Nanobody variants against an IDEAL domain-containing protein from Bacillaceae

Target sequence: MYKNGFARSQMARSMSRETFLKYVATTIERQLQEWNASYAVVVLKLTDYHVWVNGTEEYYELSVAVDELEQLQKSSPYALDRHIWRLLQNQGLSIEKGYGDYIEFVMQ

Starting nanobody (VHH, 121 residues): QVQLVESGGGLVQPGGSLRLSCAASGFTYNSYADTWVRQAPGKGPEWIATIFSSGKILYADSTKGRFTISRDNAKNTLYLQMTSLKPEDTALYYCARGPPTRSTVPILDYRGPGTQVTVSS

Here is the predicted structure of the unmutated complex.
Amino acid sequence: MYKNGFARSQMARSMSRETFLKYVATTIERQLQEWNASYAVVVLKLTDYHVWVNGTEEYYELSVAVDELEQLQKSSPYALDRHIWRLLQNQGLSIEKGYGDYIEFVMQ
Amino acid sequence: QVQLVESGGGLVQPGGSLRLSCAASGFTYNSYADTWVRQAPGKGPEWIATIFSSGKILYADSTKGRFTISRDNAKNTLYLQMTSLKPEDTALYYCARGPPTRSTVPILDYRGPGTQVTVSS
Repeated sequence: MYKNGFARSQMARSMSRETFLKYVATTIERQLQEWNASYAVVVLKLTDYHVWVNGTEEYYELSVAVDELEQLQKSSPYALDRHIWRLLQNQGLSIEKGYGDYIEFVMQ
Repeated sequence: QVQLVESGGGLVQPGGSLRLSCAASGFTYNSYADTWVRQAPGKGPEWIATIFSSGKILYADSTKGRFTISRDNAKNTLYLQMTSLKPEDTALYYCARGPPTRSTVPILDYRGPGTQVTVSS
């Protein structure tokens, strides 16, 4: 669910930290799969949340600390998405045009 | 309550093989995703392979073609068959398992104490 910012704001306010992370990770995975169906996202909870984004020829790894996740969730509707996309982009993932306005809202 | 115990590690020479096991109790075998992760001294966790409830399997590039993830539902056990082992495969190996099958990305929040693999001549 990545339509308009009002709906995302309501989710960020009402969801627990982990439910929100699952929602955002799923949104990111669905967007990745529109570009290449082989992508899959795996999240592992250790001291921090570790996120692996895997395709057939490449993978990316990032982490989000618990307090960092809380700050991003409270910051703005797409702050967590943007943070993750920026980390992926910094590792060489190509950000393409997505469905609707999602990528445009997130990446501004 | 979920408990995971890894086993099968040990000291092997380069080029050798090992089969790691991850036995689970209190956990349904319908996990959405079962994952092997390793951690070498002084490094962060490294993803190795995931087997999804759909049967889809993904491997990290560093281990693709050399490692095989599988599971045995009757024994509630996850396996990692390792071949052509290299010194850089030296690490503590953990399994991690998620909740039952879902359409969303789950958070895998269970792991065992790990089993040590040391590849050295």

The site on the target combines a helical face, from Glu18 to Arg30, with a strand running from Ala40 to Lys45. Beside them lie the target's strand residues His50, Trp52, Asn54 and Tyr59 and its loop residues Ser38 and Leu46. The starting nanobody lays CDR3 against the helix and strand, while CDR2 and the framework cover the neighbouring surface. Numbering is sequential along each chain and follows no antibody scheme. All structures and outcomes here are computed, and none has been tested at the bench.

The first variant changes binder lysine 56 to arginine in CDR2 and valine 105 to glycine in CDR3, and it underperforms the starting design in silico. Val105 rests against target Ala25, Thr26, Glu29 and Val41, with a backbone hydrogen bond to Thr26, whereas Gly105 holds no lasting contact. The nanobody adopts a different pose, and position 56 trades a hydrogen bond to the target's Ser38 backbone for one to Asn54, along with packing against target Tyr59. Losing the valine plausibly unseats the loop, but this variant cannot separate the two mutations. The start remains the baseline.

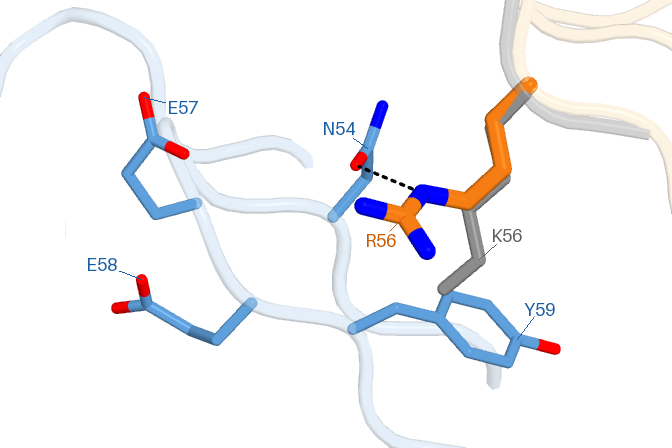
Lysine 56 to arginine near target Asn54, Glu57, Glu58 and Tyr59, with the old binder laid onto the new pose, the old side chain gray, the new one orange and target residues blue. These views use one predicted model apiece and draw its polar contacts as dashes; the discussion ignores those that don't recur across predictions.

Lysine 56 to arginine alone outperforms the baseline in silico. The contacts do not explain this, since Lys56 hydrogen bonds to the backbone of target Ser38 and Arg56 has no consistent partner. The result does point to the glycine as the liability in the previous pair. Arg56 is carried into the new baseline.

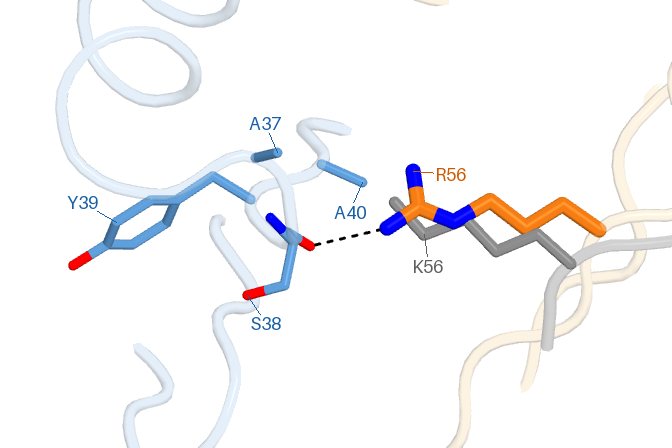
Lysine 56 to arginine beside target Ala37, Ser38, Tyr39 and Ala40.

With serine 103 to glutamine in CDR3, predicted binding is essentially unchanged. Either residue only grazes target Thr26 and Arg30, so the longer polar side chain appears to find nothing new on the helix. Ser103 stays.

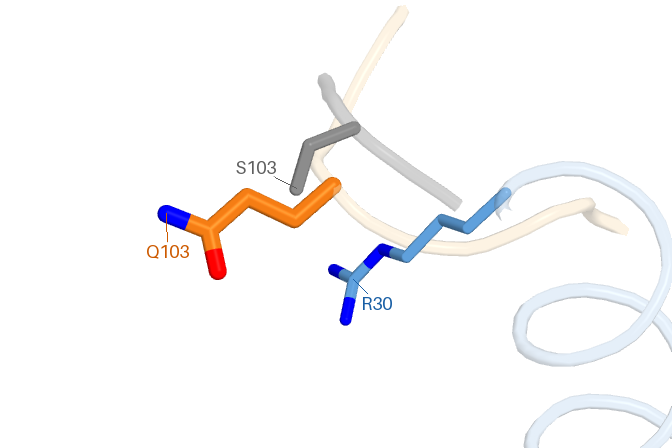
Serine 103 to glutamine near target Arg30.

Pairing proline 106 to methionine with aspartate 109 to glutamine, both in CDR3, is expected to give a weaker binder. Pro106 lies against target Val42 and forms a backbone hydrogen bond with Val43, while Met106 only brushes Val43. Position 109 leaves target Lys45 and hydrogen bonds to Glu18. The pose shifts and some contacts appear, including binder Thr104 to target Glu29. However, binder Val105 loses its bond to target Thr26, and binder Ile107 and Leu108 come away from target Lys22 and Val42, respectively. The cost cannot be assigned to either mutation, and neither is kept.

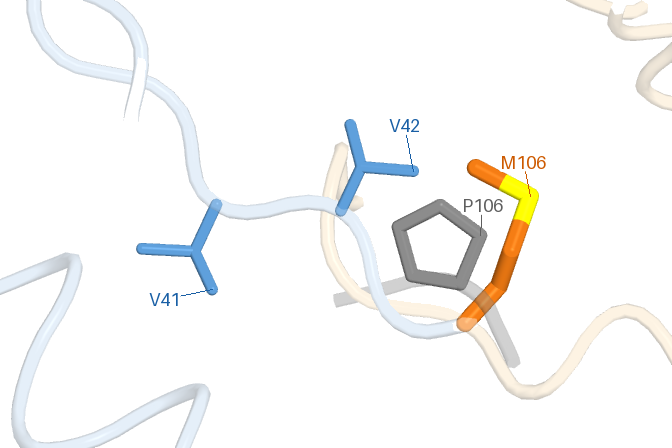
Proline 106 to methionine beside target Val41 and Val42.

Proline 106 to leucine, as a single mutation, also underperforms in silico. Leu106 skims target Val43 and Leu44 without the proline's packing or backbone bond. On either side, binder Val105 and Leu108 lose their backbone bonds to target Thr26 and Lys45, and new packing by binder Leu58, Ala60 and Tyr94 does not compensate. Proline's ring restricts the backbone, which may hold this stretch of CDR3 in a shape that pairs with the target strand.

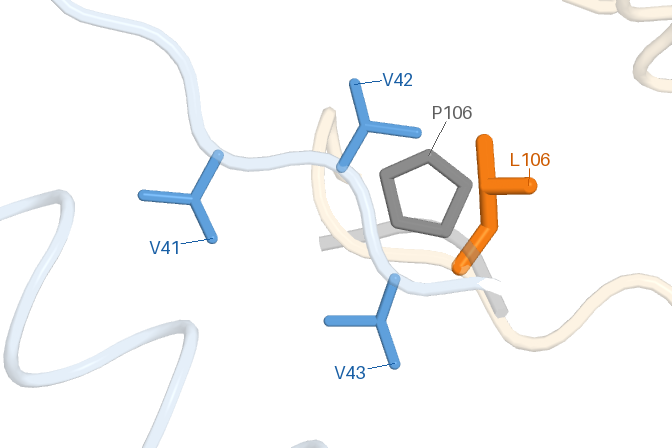
Proline 106 to leucine alongside target Val41, Val42 and Val43.

Changing isoleucine 107 to phenylalanine in CDR3 is expected to weaken binding. Ile107 sits between helix and strand, against target Glu18, Lys22 and Val43. The ring keeps Lys22 and Val43 and reaches target Leu21 and Tyr49, but gives up Glu18, and binder Asp109 loses touch with target Lys45. A branched aliphatic side chain seems to suit this space better than a flat ring, and the baseline keeps Ile107.

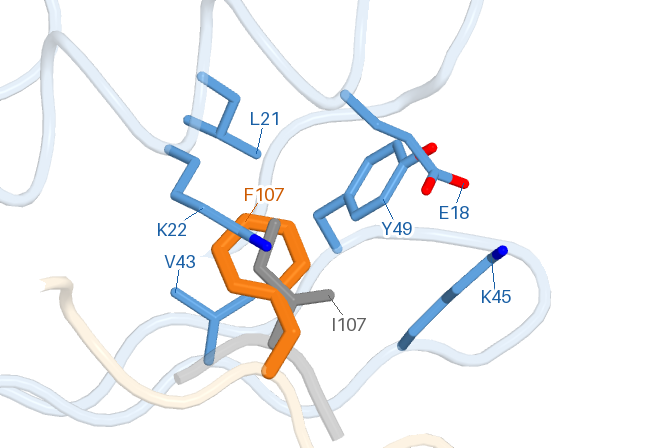
Isoleucine 107 to phenylalanine among target Glu18, Leu21, Lys22, Val43, Lys45 and Tyr49.

A variant with binder tyrosine 59 to histidine in CDR2 and leucine 108 to phenylalanine in CDR3 underperforms in silico. Position 59 makes glancing contact with target Asn54 either way. Phe108, like the leucine, lies against target Val42 and Leu44 and pairs its backbone with Val43 and Lys45. The contacts reveal neither the cause nor which mutation is responsible, and both are dropped.

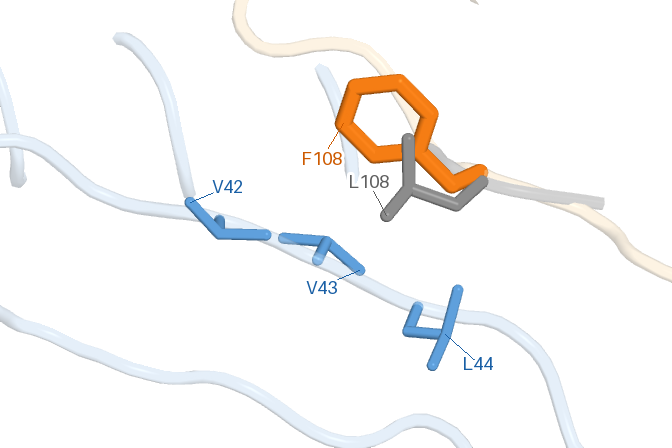
Leucine 108 to phenylalanine against target Val42, Val43 and Leu44.

Leucine 108 to glutamine is expected to make a much weaker binder. The leucine combines nonpolar contact at target Val42 and Leu44 with backbone bonds along the strand, whereas the glutamine variant cannot be placed reliably on the target. A polar amide may be a poor match for that hydrophobic surface, though there are no trustworthy new contacts to check this against.

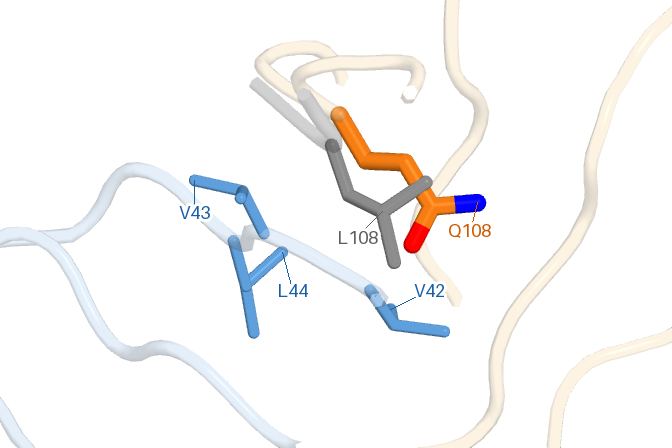
Leucine 108 to glutamine with target Val42, Val43 and Leu44.

Next, arginine 56 to asparagine together with valine 105 to phenylalanine underperforms by a wide margin in silico. Position 56 has no stable contact before or after. Val105 spans target Ala25, Thr26 and Glu29 on the helix and Val41 and Val42 on the strand. Phe105 meets only Lys22 and Thr26, and lacks the backbone bond to Thr26. The ring is probably too large for the valine's niche, although a cost from Asn56 cannot be excluded. The baseline is unchanged.

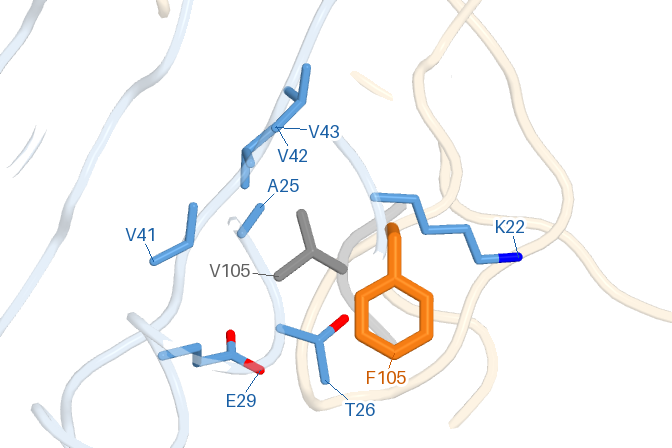
Valine 105 to phenylalanine near target Lys22, Ala25, Thr26, Glu29 and Val41 to Val43.

Serine 31 to asparagine in CDR1, combined with phenylalanine 52 to leucine in CDR2, outperforms the baseline by a wide margin in silico. Neither residue at position 31 engages the target steadily. Binder Phe52 presses on target Val42, while the smaller Leu52 only grazes Ala40 and Val42. Nearby, binder Arg56 now settles against target Ser38 and binder Leu58 against Ala40, although binder Asp109 comes close to the like-charged target Glu18. Less bulk at 52 may let CDR2 seat more closely, but neither mutation is tested alone. Both enter the baseline.

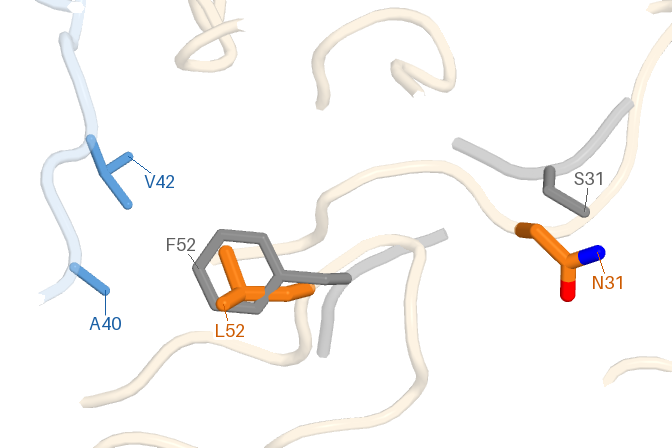
Phenylalanine 52 to leucine and serine 31 to asparagine, with target Ala40 and Val42.

The variant carrying arginine 56 to lysine and leucine 108 to alanine is expected to be a far weaker binder. In this baseline Arg56 touches target Ser38 and hydrogen bonds to its backbone, and Lys56 does neither. Ala108 makes only faint contact with target Val43, Leu44 and Lys45, without the leucine's packing or backbone pairing. Binder Val105 also loses its bond to target Thr26. A methyl group may be too small to hold the loop against the strand, but both mutations remove contacts and either could contribute. Neither is retained.

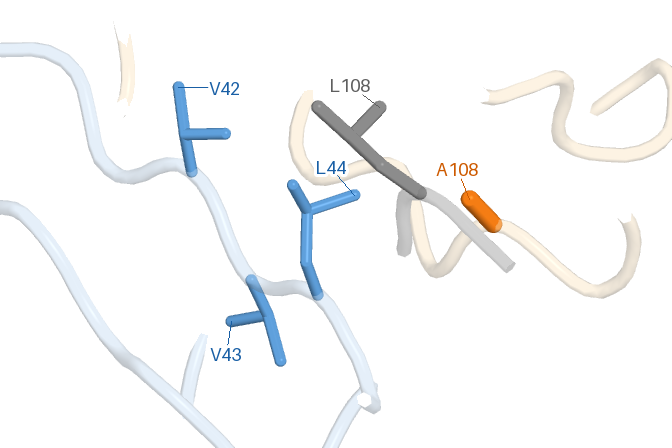
Leucine 108 to alanine beside target Val42, Val43 and Leu44.

Valine 105 to leucine underperforms heavily in silico. Leu105 still meets target Ala25, Thr26 and Val41 and adds Lys22, but loses Glu29, Val42 and the backbone bond to Thr26. New hydrogen bonds from binder Tyr59 to target Asn54 and binder Thr104 to target Glu29 do not make up the difference. Both side chains are hydrophobic, so the niche appears to select for valine's size and shape.

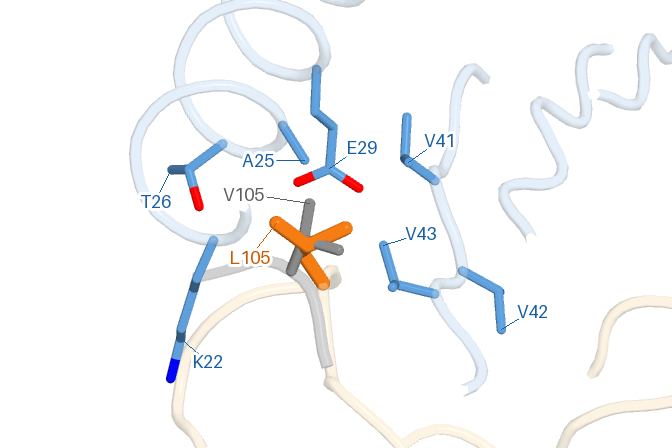
Valine 105 to leucine among target Lys22, Ala25, Thr26, Glu29 and Val41 to Val43.

Proline 100 to glutamine in CDR3 is expected to give a stronger binder. Neither residue has a lasting target contact, so the effect is presumably indirect. Binder Asp109 no longer sits close to target Glu18, and binder Thr104 lifts away from target Lys22 and Thr26. Removing this proline may let the loop relax and ease the charge repulsion, though the contacts do not establish that. Gln100 is carried forward.

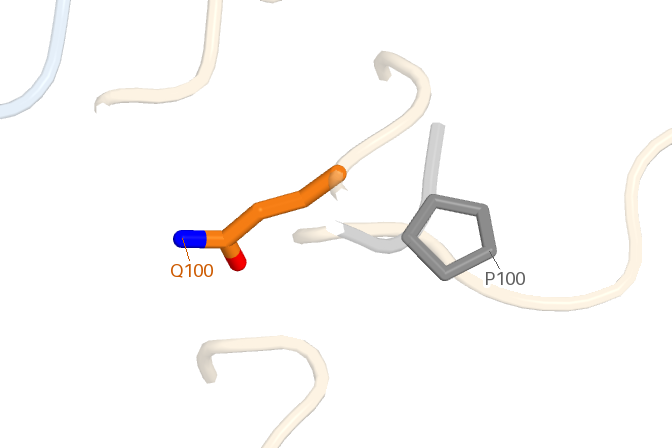
Proline 100 to glutamine, with no target residue near enough to be drawn.

With proline 106 to threonine, the nanobody greatly underperforms the baseline in silico. Thr106 keeps the backbone bond with target Val43 but not the packing against Val42. Binder Val105 loses its bond to target Thr26, and framework Val37 parts from target Trp52. Keeping the Val43 bond is evidently not enough. Every variant that replaces Pro106 loses the Thr26 bond, which suggests that the proline helps position its neighbour.

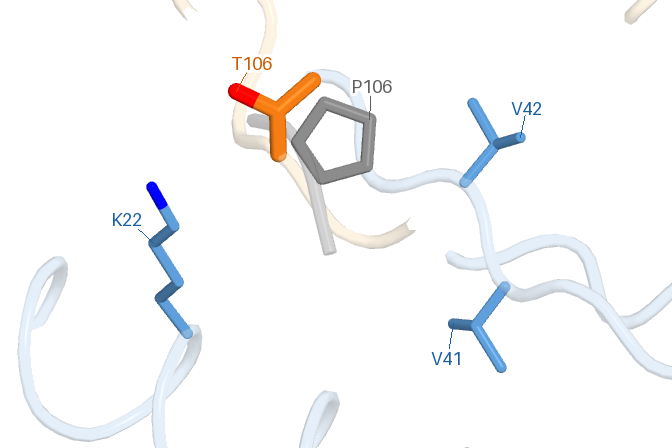
Proline 106 to threonine near target Lys22, Val41 and Val42.

Leucine 108 to glutamine, now made on the current baseline, is expected to bind more weakly. Both residues pair their backbone with target Val43 and Lys45, and Gln108 also lies against Leu44. Binder Asp109, however, moves back toward target Glu18. That repulsion, or the amide's placement on a nonpolar surface, may account for the loss. The penalty is smaller than on the earlier baseline, but Leu108 stays.

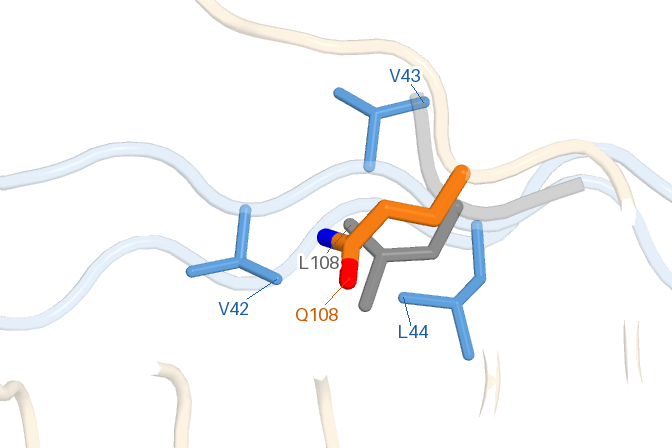
Leucine 108 to glutamine alongside target Val42, Val43 and Leu44.

For valine 105 to aspartate, the prediction is a much weaker binder. Asp105 maintains none of the valine's contacts with the helix or strand. The pose shifts, and binder Val37, Leu58 and Pro106 separate from target Trp52, Ala40 and Val42, respectively. A carboxylate is likely costly to bury in this largely nonpolar niche, particularly beside target Glu29.

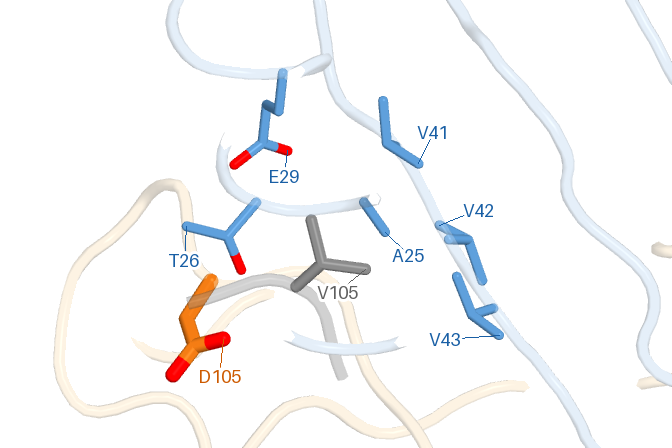
Valine 105 to aspartate near target Ala25, Thr26, Glu29 and Val41 to Val43.

Aspartate 109 to glutamate performs about level with the baseline in silico. Asp109 only brushes target Lys45, while the longer Glu109 brings its negative charge near target Glu18. That approach carries no clear cost here, which cautions against leaning on the same repulsion to explain earlier results. Asp109 is kept.

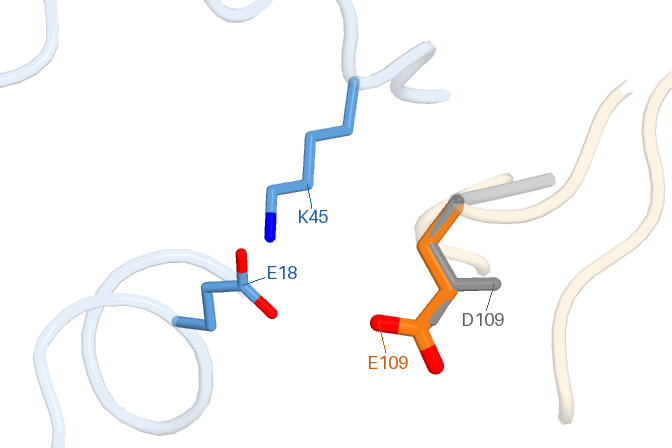
Aspartate 109 to glutamate with target Glu18 and Lys45.

The best design overall carries serine 31 to asparagine, phenylalanine 52 to leucine, lysine 56 to arginine and proline 100 to glutamine. It is expected to be a much stronger binder than the start, and its interface is modelled with confidence.

Final sequence: QVQLVESGGGLVQPGGSLRLSCAASGFTYNNYADTWVRQAPGKGPEWIATILSSGRILYADSTKGRFTISRDNAKNTLYLQMTSLKPEDTALYYCARGPQTRSTVPILDYRGPGTQVTVSS

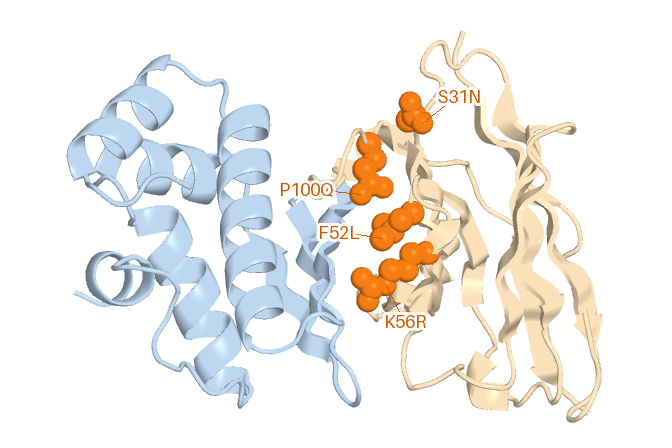
The whole final complex, with the target pale blue, the binder pale orange and the side chains that differ from the start as orange spheres.

Against this target, the predictions favor an interface built on binder positions 105 to 108. Position 105 calls for a compact, branched hydrophobic residue, valine, which fits between helix and strand while its backbone bonds to target Thr26. Proline is preferred at 106, against target Val42, and isoleucine at 107, against target Glu18, Lys22 and Val43. Leucine is preferred at 108, where the backbone pairs with target Val43 and Lys45. Around this core, binder Thr35, Val37, Pro45 and Trp47 cover the surface formed by target Leu44, Leu46, His50, Trp52, Asn54 and Tyr59, though no variant tests them.

The predicted gains come from outside that core: arginine at 56, which ends up hydrogen bonded to the backbone of target Ser38, leucine at 52 together with asparagine at 31, and glutamine at 100. The predictions argue against glycine, a negative charge or extra bulk at 105, replacing the proline at 106, and an aromatic ring at 107. They also disfavor a polar side chain at 108 and, less certainly because those mutations come in pairs, a very small or aromatic one.